Editing a minibinder against a bacterial DinB family protein

The target is a bacterial protein of the DinB family, modelled with this sequence: MSNHLQNFLADAALKAAADLETALGRVPAEKRNWSAMGDARPPLDLVAECALLNGSTANLIETHQFTTDFEQYGRDKAALAQDEAAALALLRENSARVAETIRAVPSEDLAIQVEMPWGPMTLEQIISYPFWNMSYHEGQINYVASLLGCLK

The starting binder has 66 residues and three helices: SNIDYLIKQIEKIRKSKKLDNEEKIKLLQMLEVSLVGTSEFGQFNTEERKEILKKAIEENIEKVKQ

Co-folded model of the target and the binder:
């Protein structure tokens, strides 16, 4: 089994997705589309982002091409933020998909550079992103839960 | 040329026939955080690219408000 990194990061992404869903569950339902203050993003906006970006990242890993249409992404995210069941279903589906895609990356491909709009990234960096992004946003959702007295 | 892709995406949002002005502004503001900040894509941008993108986003927000 030469793919230890890929398996670790795939499992980390699946755990991060489960933890993200658990964090959302701590937030009272009526506060899941609430902005705590200022420019703070509502919990469901963050979950919808993770659901969509896990799919985009799977595509990126498979094709080595960044093709995100940000207008469509913005519209899709807004719709998902208004439909928690759809957002969670997509999160589960795309987390499973991106985890399978991460596991499938050959170790000799980890150094391949993909041209991103902000500069080159290696596949190794790209397969790390789902875990990192979901864990970051889990922290934000848990902070919102703390502000509401709902963190346990 | 890769930054040109992002600039074209920013302009596509401003020119959208599918979004109202409030939706355009919210999406452009979200992209400013994502592309210039450190929480999503911004950690991979250089400071020079961040300044170019920030300027482009803010100019397009102002055009939507007109």
């Amino acid at each position: 089994m030469s793919n230890h990194l890929q398996n670790f990061l795939a499992d980390a992404a699946l755990k991060a997705a489960a933890d993200l869903e658990t964090a959302l569950g701590r937030v009272p339902a009526e506060k899941r589309n609430w902005s705590a203050m200022g420019d703070a993003r509502p919990p469901l906006d963050l979950v919808a982002e993770c659901a969509l970006l896990n799919g985009s990242t799977a595509n990126l890993i498979e094709t080595h091409q960044f093709t995100t249409d940000f207008e469509q992404y913005g519209r899709d995210k807004a719709a998902l933020a208004q439909d928690e069941a759809a957002a969670l279903a997509l999160l589960r589906e795309n987390s499973a998909r991106v985890a399978e895609t991460i596991r499938a990356v050959p170790s000799e491909d980890l150094a391949i550079q993909v041209e991103m709009p902000w500069g080159p990234m290696t596949l190794e960096q790209i397969i790390s992103y789902p875990f990192w992004n979901m864990s970051y946003h889990e922290g934000q959702i848990n902070y919102v839960a703390s502000l509401l007295g709902c963190l346990k | 040329s890769n930054i040109d892709y992002l600039i074209k995406q920013i302009e596509k949002i401003r020119k959208s026939k599918k979004l109202d002005n409030e939706e355009k502004i919210k999406l452009l503001q979200m992209l400013e955080v994502s592309l210039v900040g450190t929480s999503e894509f911004g950690q991979f941008n250089t400071e020079e690219r961040k300044e170019i993108l920030k300027k482009a986003i803010e100019e397009n927000i102002e055009k939507v408000k007109q």

The target's site includes a helix bearing F70, E71, Y73 and G74, the loop leading into it, and another loop presenting P117 and W118. A more polar patch holds R41, E49, Y136 and Q140.

Structures and outcomes alike come from computing and comparing predicted interfaces, not from measurement. Each candidate is made from the working design, the best so far, and judged against it.

Problem: After Q9M+K12I+I13V+F44Y in the binder, does predicted binding go down?

Solution: Yes, it goes down. In the binder's first helix, Q9 hydrogen-bonds to the backbone of target F70, K12 forms a salt bridge with D69, and I13 rests against E71. Loop residue F44 meets target W118 and M121. The candidate cannot be placed reliably, so blaming lost polar contacts is only an inference.

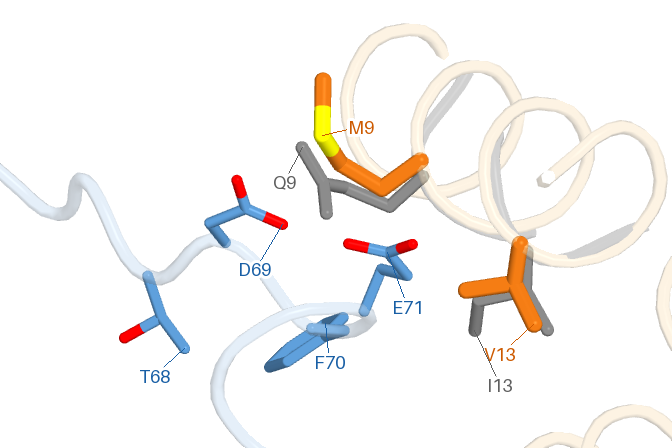
Q9M and I13V overlaid on the earlier pose near target D69, F70 and E71, with old side chains gray, new ones orange and target residues blue. These views use one predicted model apiece and draw its polar contacts as dashes; the text goes by what most predictions agree on, which may be fewer bonds.

Problem: State how K12R+I13V+M30A+Q43F alters the interaction.

Solution: The predicted interaction is diminished. Arginine keeps the positive charge that faces target D69, but alanine removes most of the side chain lying against Y73, and phenylalanine replaces an amide beside W132. With no dependable pose, the cause stays open.

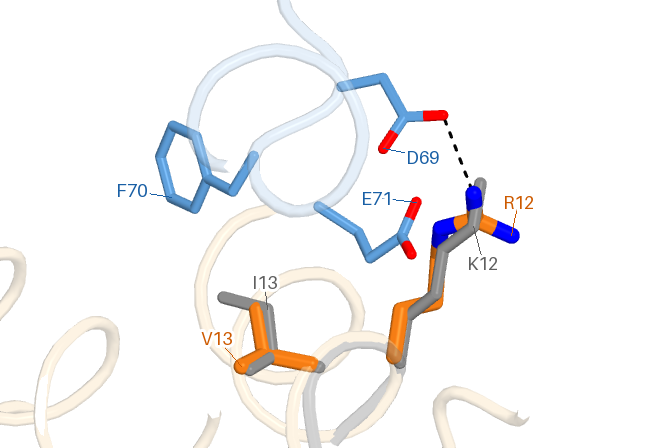
I13V and K12R beside target D69, F70 and E71.

Problem: What verdict would you give N2S+I13H+L31S+E40P?

Solution: Very unfavourable; predicted binding falls sharply. Beforehand, binder N2 hydrogen-bonds to target E115, L31 covers F70, and E40 pairs with R41. Serine offers little hydrophobic surface, while proline removes a charge and constrains the loop. Any of these could matter, and the new pose is uncertain.

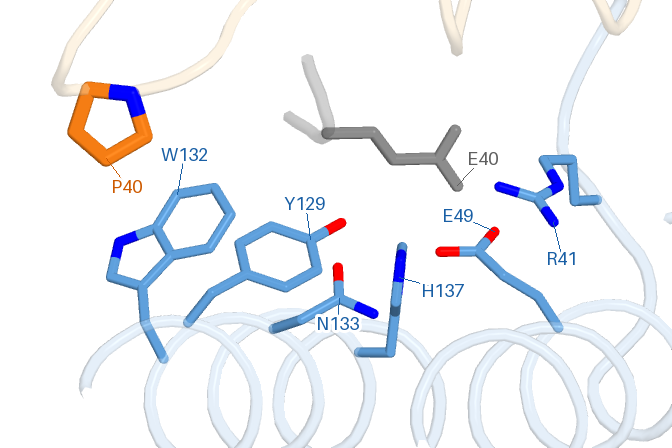
E40P overlaid on the earlier pose near target R41, E49 and W132.

Problem: Any binding penalty from Q9T?

Solution: Yes, a large predicted penalty, with no trustworthy pose. Binder Q9 both lies against target F70 and hydrogen-bonds to its backbone. Threonine is also polar, but shorter and branched near the main chain, so it probably lacks the reach and suits the helix less well.

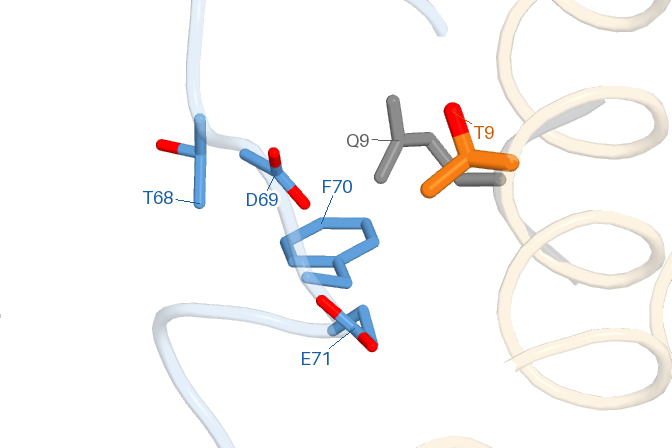
Q9T overlaid on the earlier pose near target T68 through E71.

Problem: Were the binder to carry Q43G+F44Y+N45E+R49K, would it hold the target more firmly?

Solution: No, far less firmly in the prediction. Binder F44, N45 and R49 gather around target W118, with R49 also hydrogen-bonding to the backbone there, while Q43 touches W132. Disturbing this cluster is a plausible cause, though no reliable pose shows which edit matters.

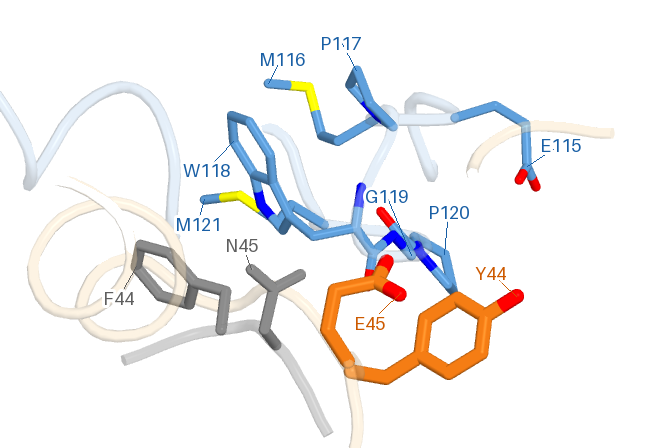
F44Y and N45E overlaid on the earlier pose near target P117, W118 and M121.

Problem: Will Q9I let the binder engage the target more strongly?

Solution: No, it is predicted to engage much less strongly, and its placement is uncertain. Isoleucine offers hydrophobic surface to target F70, but its side chain cannot hydrogen-bond. Together with Q9T, this suggests that the position suits a long polar side chain without an early branch.

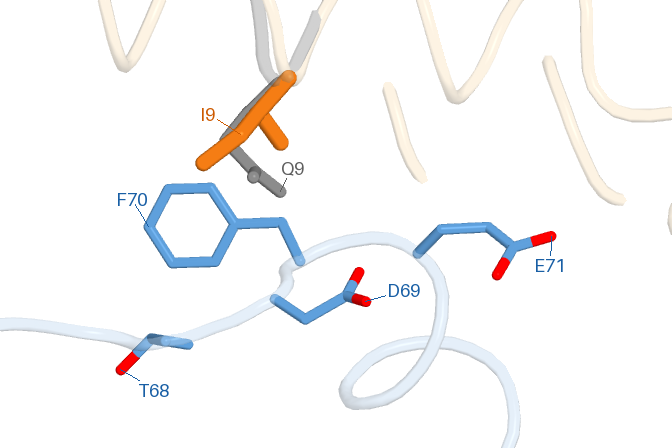
Q9I overlaid on the earlier pose near target T68 through E71.

Problem: After L6F+L27A+M30I+F41Q, does predicted binding go down?

Solution: Yes, a long way. All four edits alter hydrophobic contacts: binder L6 with target F70 and P117, L27 with G74, M30 with Y73, and F41 with L53 and W118. Shrinking L27 and making F41 polar may loosen the fit, but there is no credible pose to check.

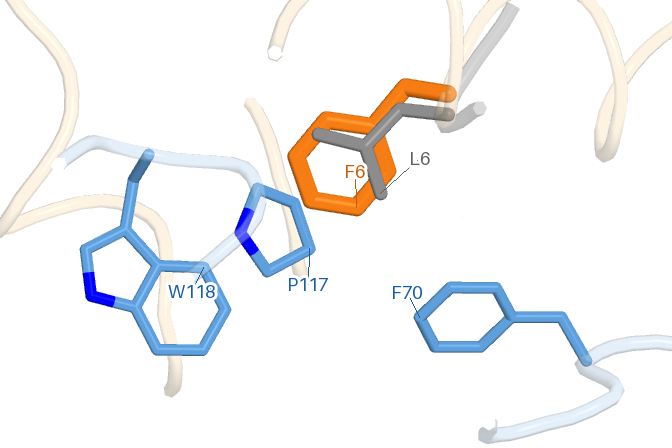
L6F beside target F70, P117 and W118.

Problem: State how L35F alters the interaction.

Solution: The predicted interaction is enhanced. L35, in the binder's second helix, makes no lasting contact, whereas F35 reaches target F70 and W118. The larger ring presumably fills space beside these aromatic residues. Binder Y5, K12 and E40 also gain contacts, while L6, S39 and Q43 lose some. L35F enters the working design.

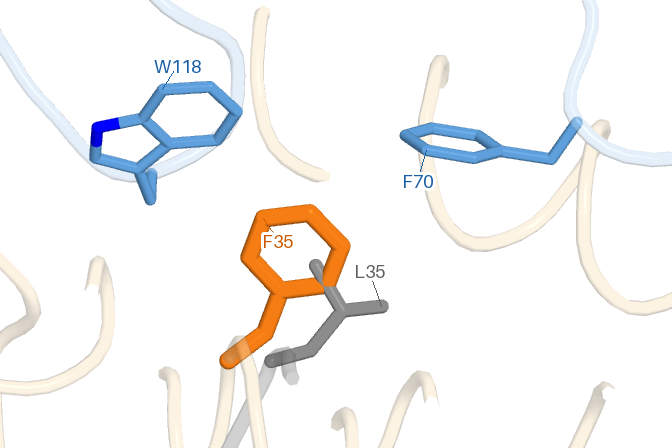
L35F beside target F70 and W118.

Problem: What verdict would you give S1G+S39E+N45L+R49Q?

Solution: Very favourable; predicted binding rises sharply. In the binder's loop, S39 has no stable partner, but E39 forms a salt bridge with target R41, lies against Y136 and hydrogen-bonds to Q140. Glutamate's reach and charge seem to suit this patch.

G1 only grazes the target, while L45 and Q49 preserve their predecessors' contacts with target W118. This comparison cannot divide the credit, and all four edits join the working design.

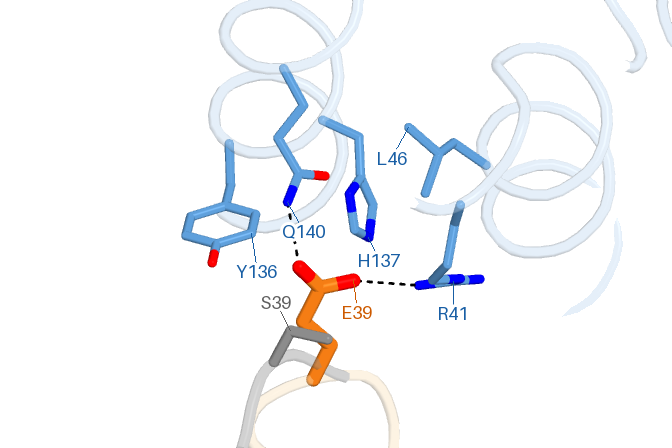
S39E near target R41, Y136 and Q140, with the old binder overlaid on the new pose.

Problem: Any binding penalty from G1S+F35L+E39T+A56V?

Solution: Yes, a heavy predicted penalty. Binder T39 still touches target Y136 but loses R41 and Q140, and L35 merely brushes F70. S1 now meets target W118, and position 56 stays off the interface. The losses at 35 and 39 are the likeliest causes, although neither is isolated here.

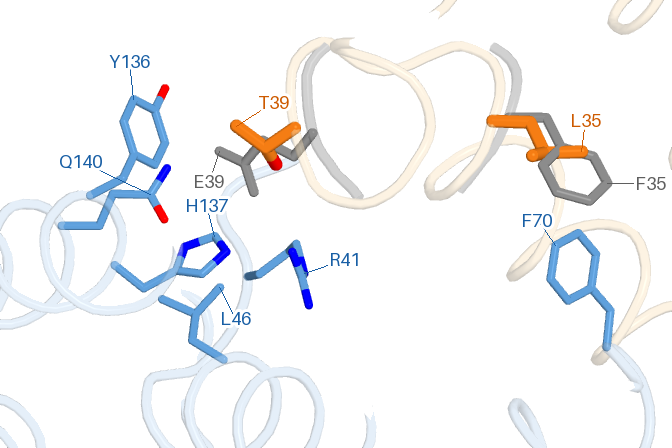
E39T and F35L with target R41, F70, Y136 and Q140.

Problem: Were the binder to carry L6F+Q9E+E40D+I52S, would it hold on more firmly?

Solution: No, its modelled hold is far weaker. The shorter D40 loses the salt bridges E40 makes with target R41 and K77, yet stays near the negative E49. Binder E9 keeps the hydrogen bond to F70 but brings a like charge near target D69. Poorer charge pairing may outweigh the contact F6 gains with W118. Position 52 has no steady partner either way.

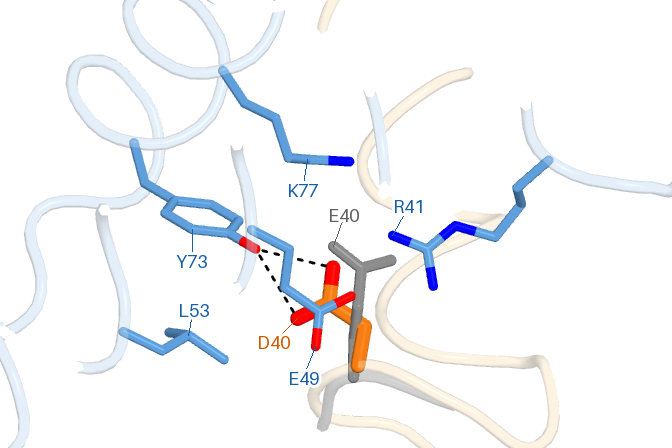
E40D among target R41, E49, Y73 and K77.

Problem: Will N2V+I13Q+M30L+F44L let the binder engage more strongly?

Solution: No, much less strongly by prediction. In the working design, N2 makes a main-chain hydrogen bond with target P117, I13 meets E71, M30 meets G74, and F44 lies against W118 and Y129. Losing the asparagine or the aromatic ring may matter, but the new pose is too uncertain to tell.

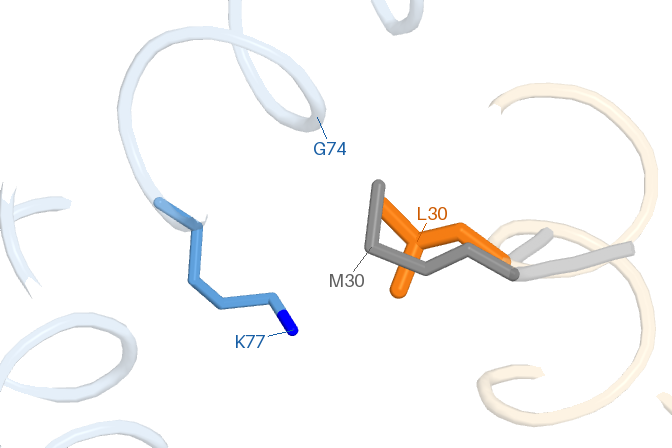
M30L overlaid on the earlier pose near target G74 and K77.

Problem: After E39Q, does predicted binding go down?

Solution: Yes, it goes down. Binder Q39 keeps the contacts with target Y136 and Q140, but the salt bridge to R41 becomes a plain hydrogen bond. Binder Y5 also slips off F70. Because glutamine and glutamate are nearly the same shape, the negative charge itself appears to contribute.

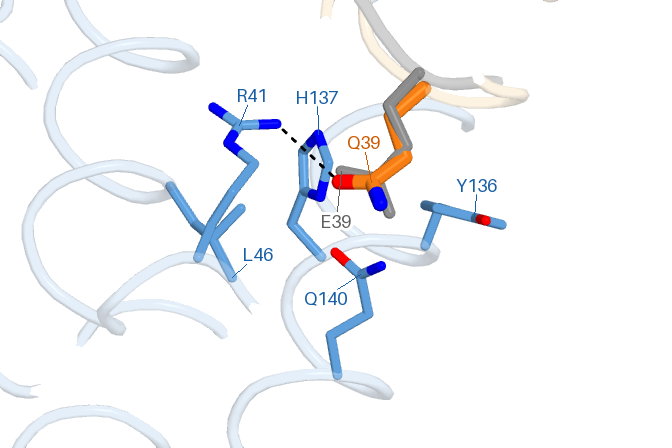
E39Q beside target R41, Y136 and Q140.

Problem: State how L6F+L27I+F35L+A56V alters the interaction.

Solution: The computed interaction is diminished. Binder position 35 loses target F70, and position 27 shifts from G74 to E71 and R75. F6 adds contact with W118, V56 stays clear, and hydrogen bonds from binder I3, S16 and Q49 disappear. In this combination, a ring at 6 apparently cannot replace the ring at 35.

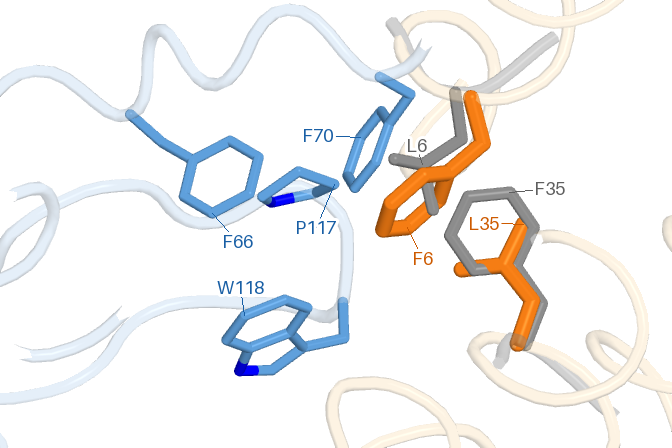
L6F and F35L near target F70, P117 and W118.

Problem: What verdict would you give N2L?

Solution: Very unfavourable; predicted binding drops steeply. Binder N2 shares a backbone-to-backbone hydrogen bond with target P117, whereas L2 only skims that region. Leucine has the same backbone atoms, so the effect is probably indirect: asparagine often caps the start of a helix and may hold this backbone in position.

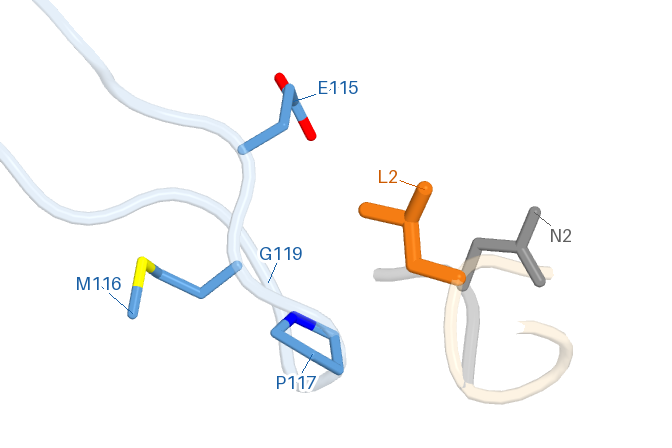
N2L beside target M116, P117 and G119.

Problem: Any binding penalty from L6A+Q9M+E39K+E40D?

Solution: Yes, a large one is predicted. E39K reverses the charge facing target R41, and E40D shortens the neighbouring acid. Near target F70, L6A trims a hydrophobic side chain and Q9M removes a hydrogen-bonding amide. All are plausible costs, but no convincing pose emerges to separate them.

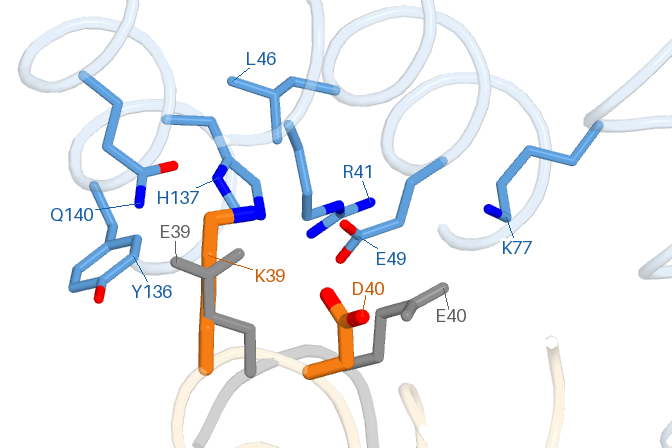
E40D and E39K overlaid on the earlier pose near target R41, E49, K77 and Q140.

Problem: Were the binder to carry Y5F+L6D+L27H+E39R, would its hold be firmer?

Solution: No, it is expected to be far weaker. Y5F removes a hydroxyl where the binder hydrogen-bonds to the backbone of target T67 and T68. L6D brings charge to the hydrophobic F70 and P117, L27H changes the contact over G74, and E39R could repel R41. Lacking a reliable pose, these remain inferences.

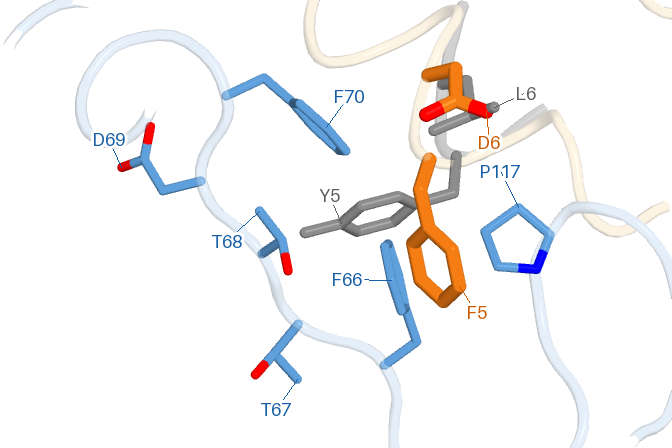
Y5F and L6D overlaid on the earlier pose near target T67, T68, F70 and P117.

Problem: Will G1D+Y5E+Q9R+L45M let the binder engage more strongly?

Solution: No, predicted engagement is much weaker. Binder Y5 spreads across target F66, T67, T68 and F70, whereas E5, like D1, finds no stable partner. R9 hydrogen-bonds to the backbone of T68 instead of F70, and binder K12 loses its salt bridge to D69. M45 keeps W118. The damage probably centres on the binder's first helix.

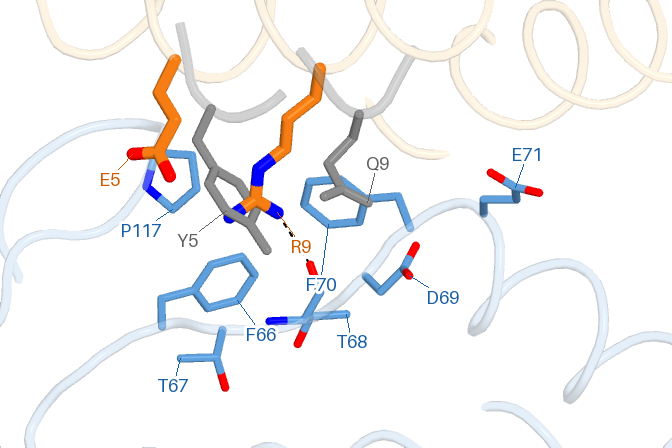
Y5E and Q9R near target F66, T67, T68 and F70.

The best design overall carries S1G+L35F+S39E+N45L+R49Q. Its interface is modelled with confidence, and it is predicted to bind far better than the start: GNIDYLIKQIEKIRKSKKLDNEEKIKLLQMLEVSFVGTEEFGQFLTEEQKEILKKAIEENIEKVKQ

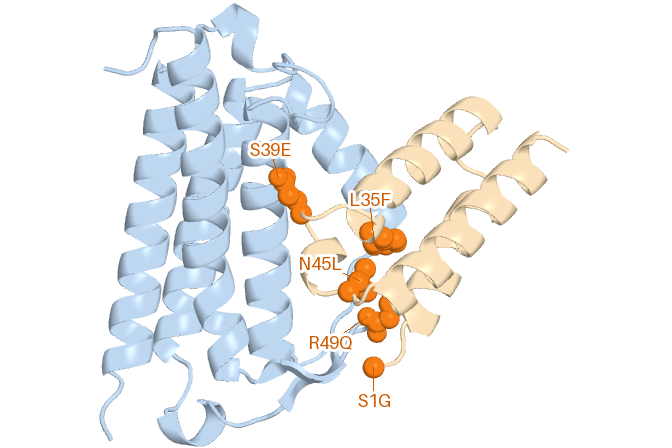
The final complex, with the target pale blue, the binder pale orange and side chains that differ from the start as orange spheres.

The predictions favour a binder that covers target F70 and W118 with hydrophobic side chains. Binder Y5, L6, L31, F35 and F41 surround F70, while F41, F44 and L45 meet W118. Among these, only the aromatic ring at 35 is supported by an edit made alone.

They also favour polar groups of suitable reach and charge. Single edits support asparagine at binder position 2, glutamine at 9 for the backbone of target F70, and glutamate at 39 for R41. Glutamate at 40, reaching target R41 and K77, has less direct support.

They argue against leucine at 2, threonine or isoleucine at 9, and a neutral side chain at 39. Combined edits also caution against positive charge at 39, a shorter acid at 40, and acids at 5 or 6.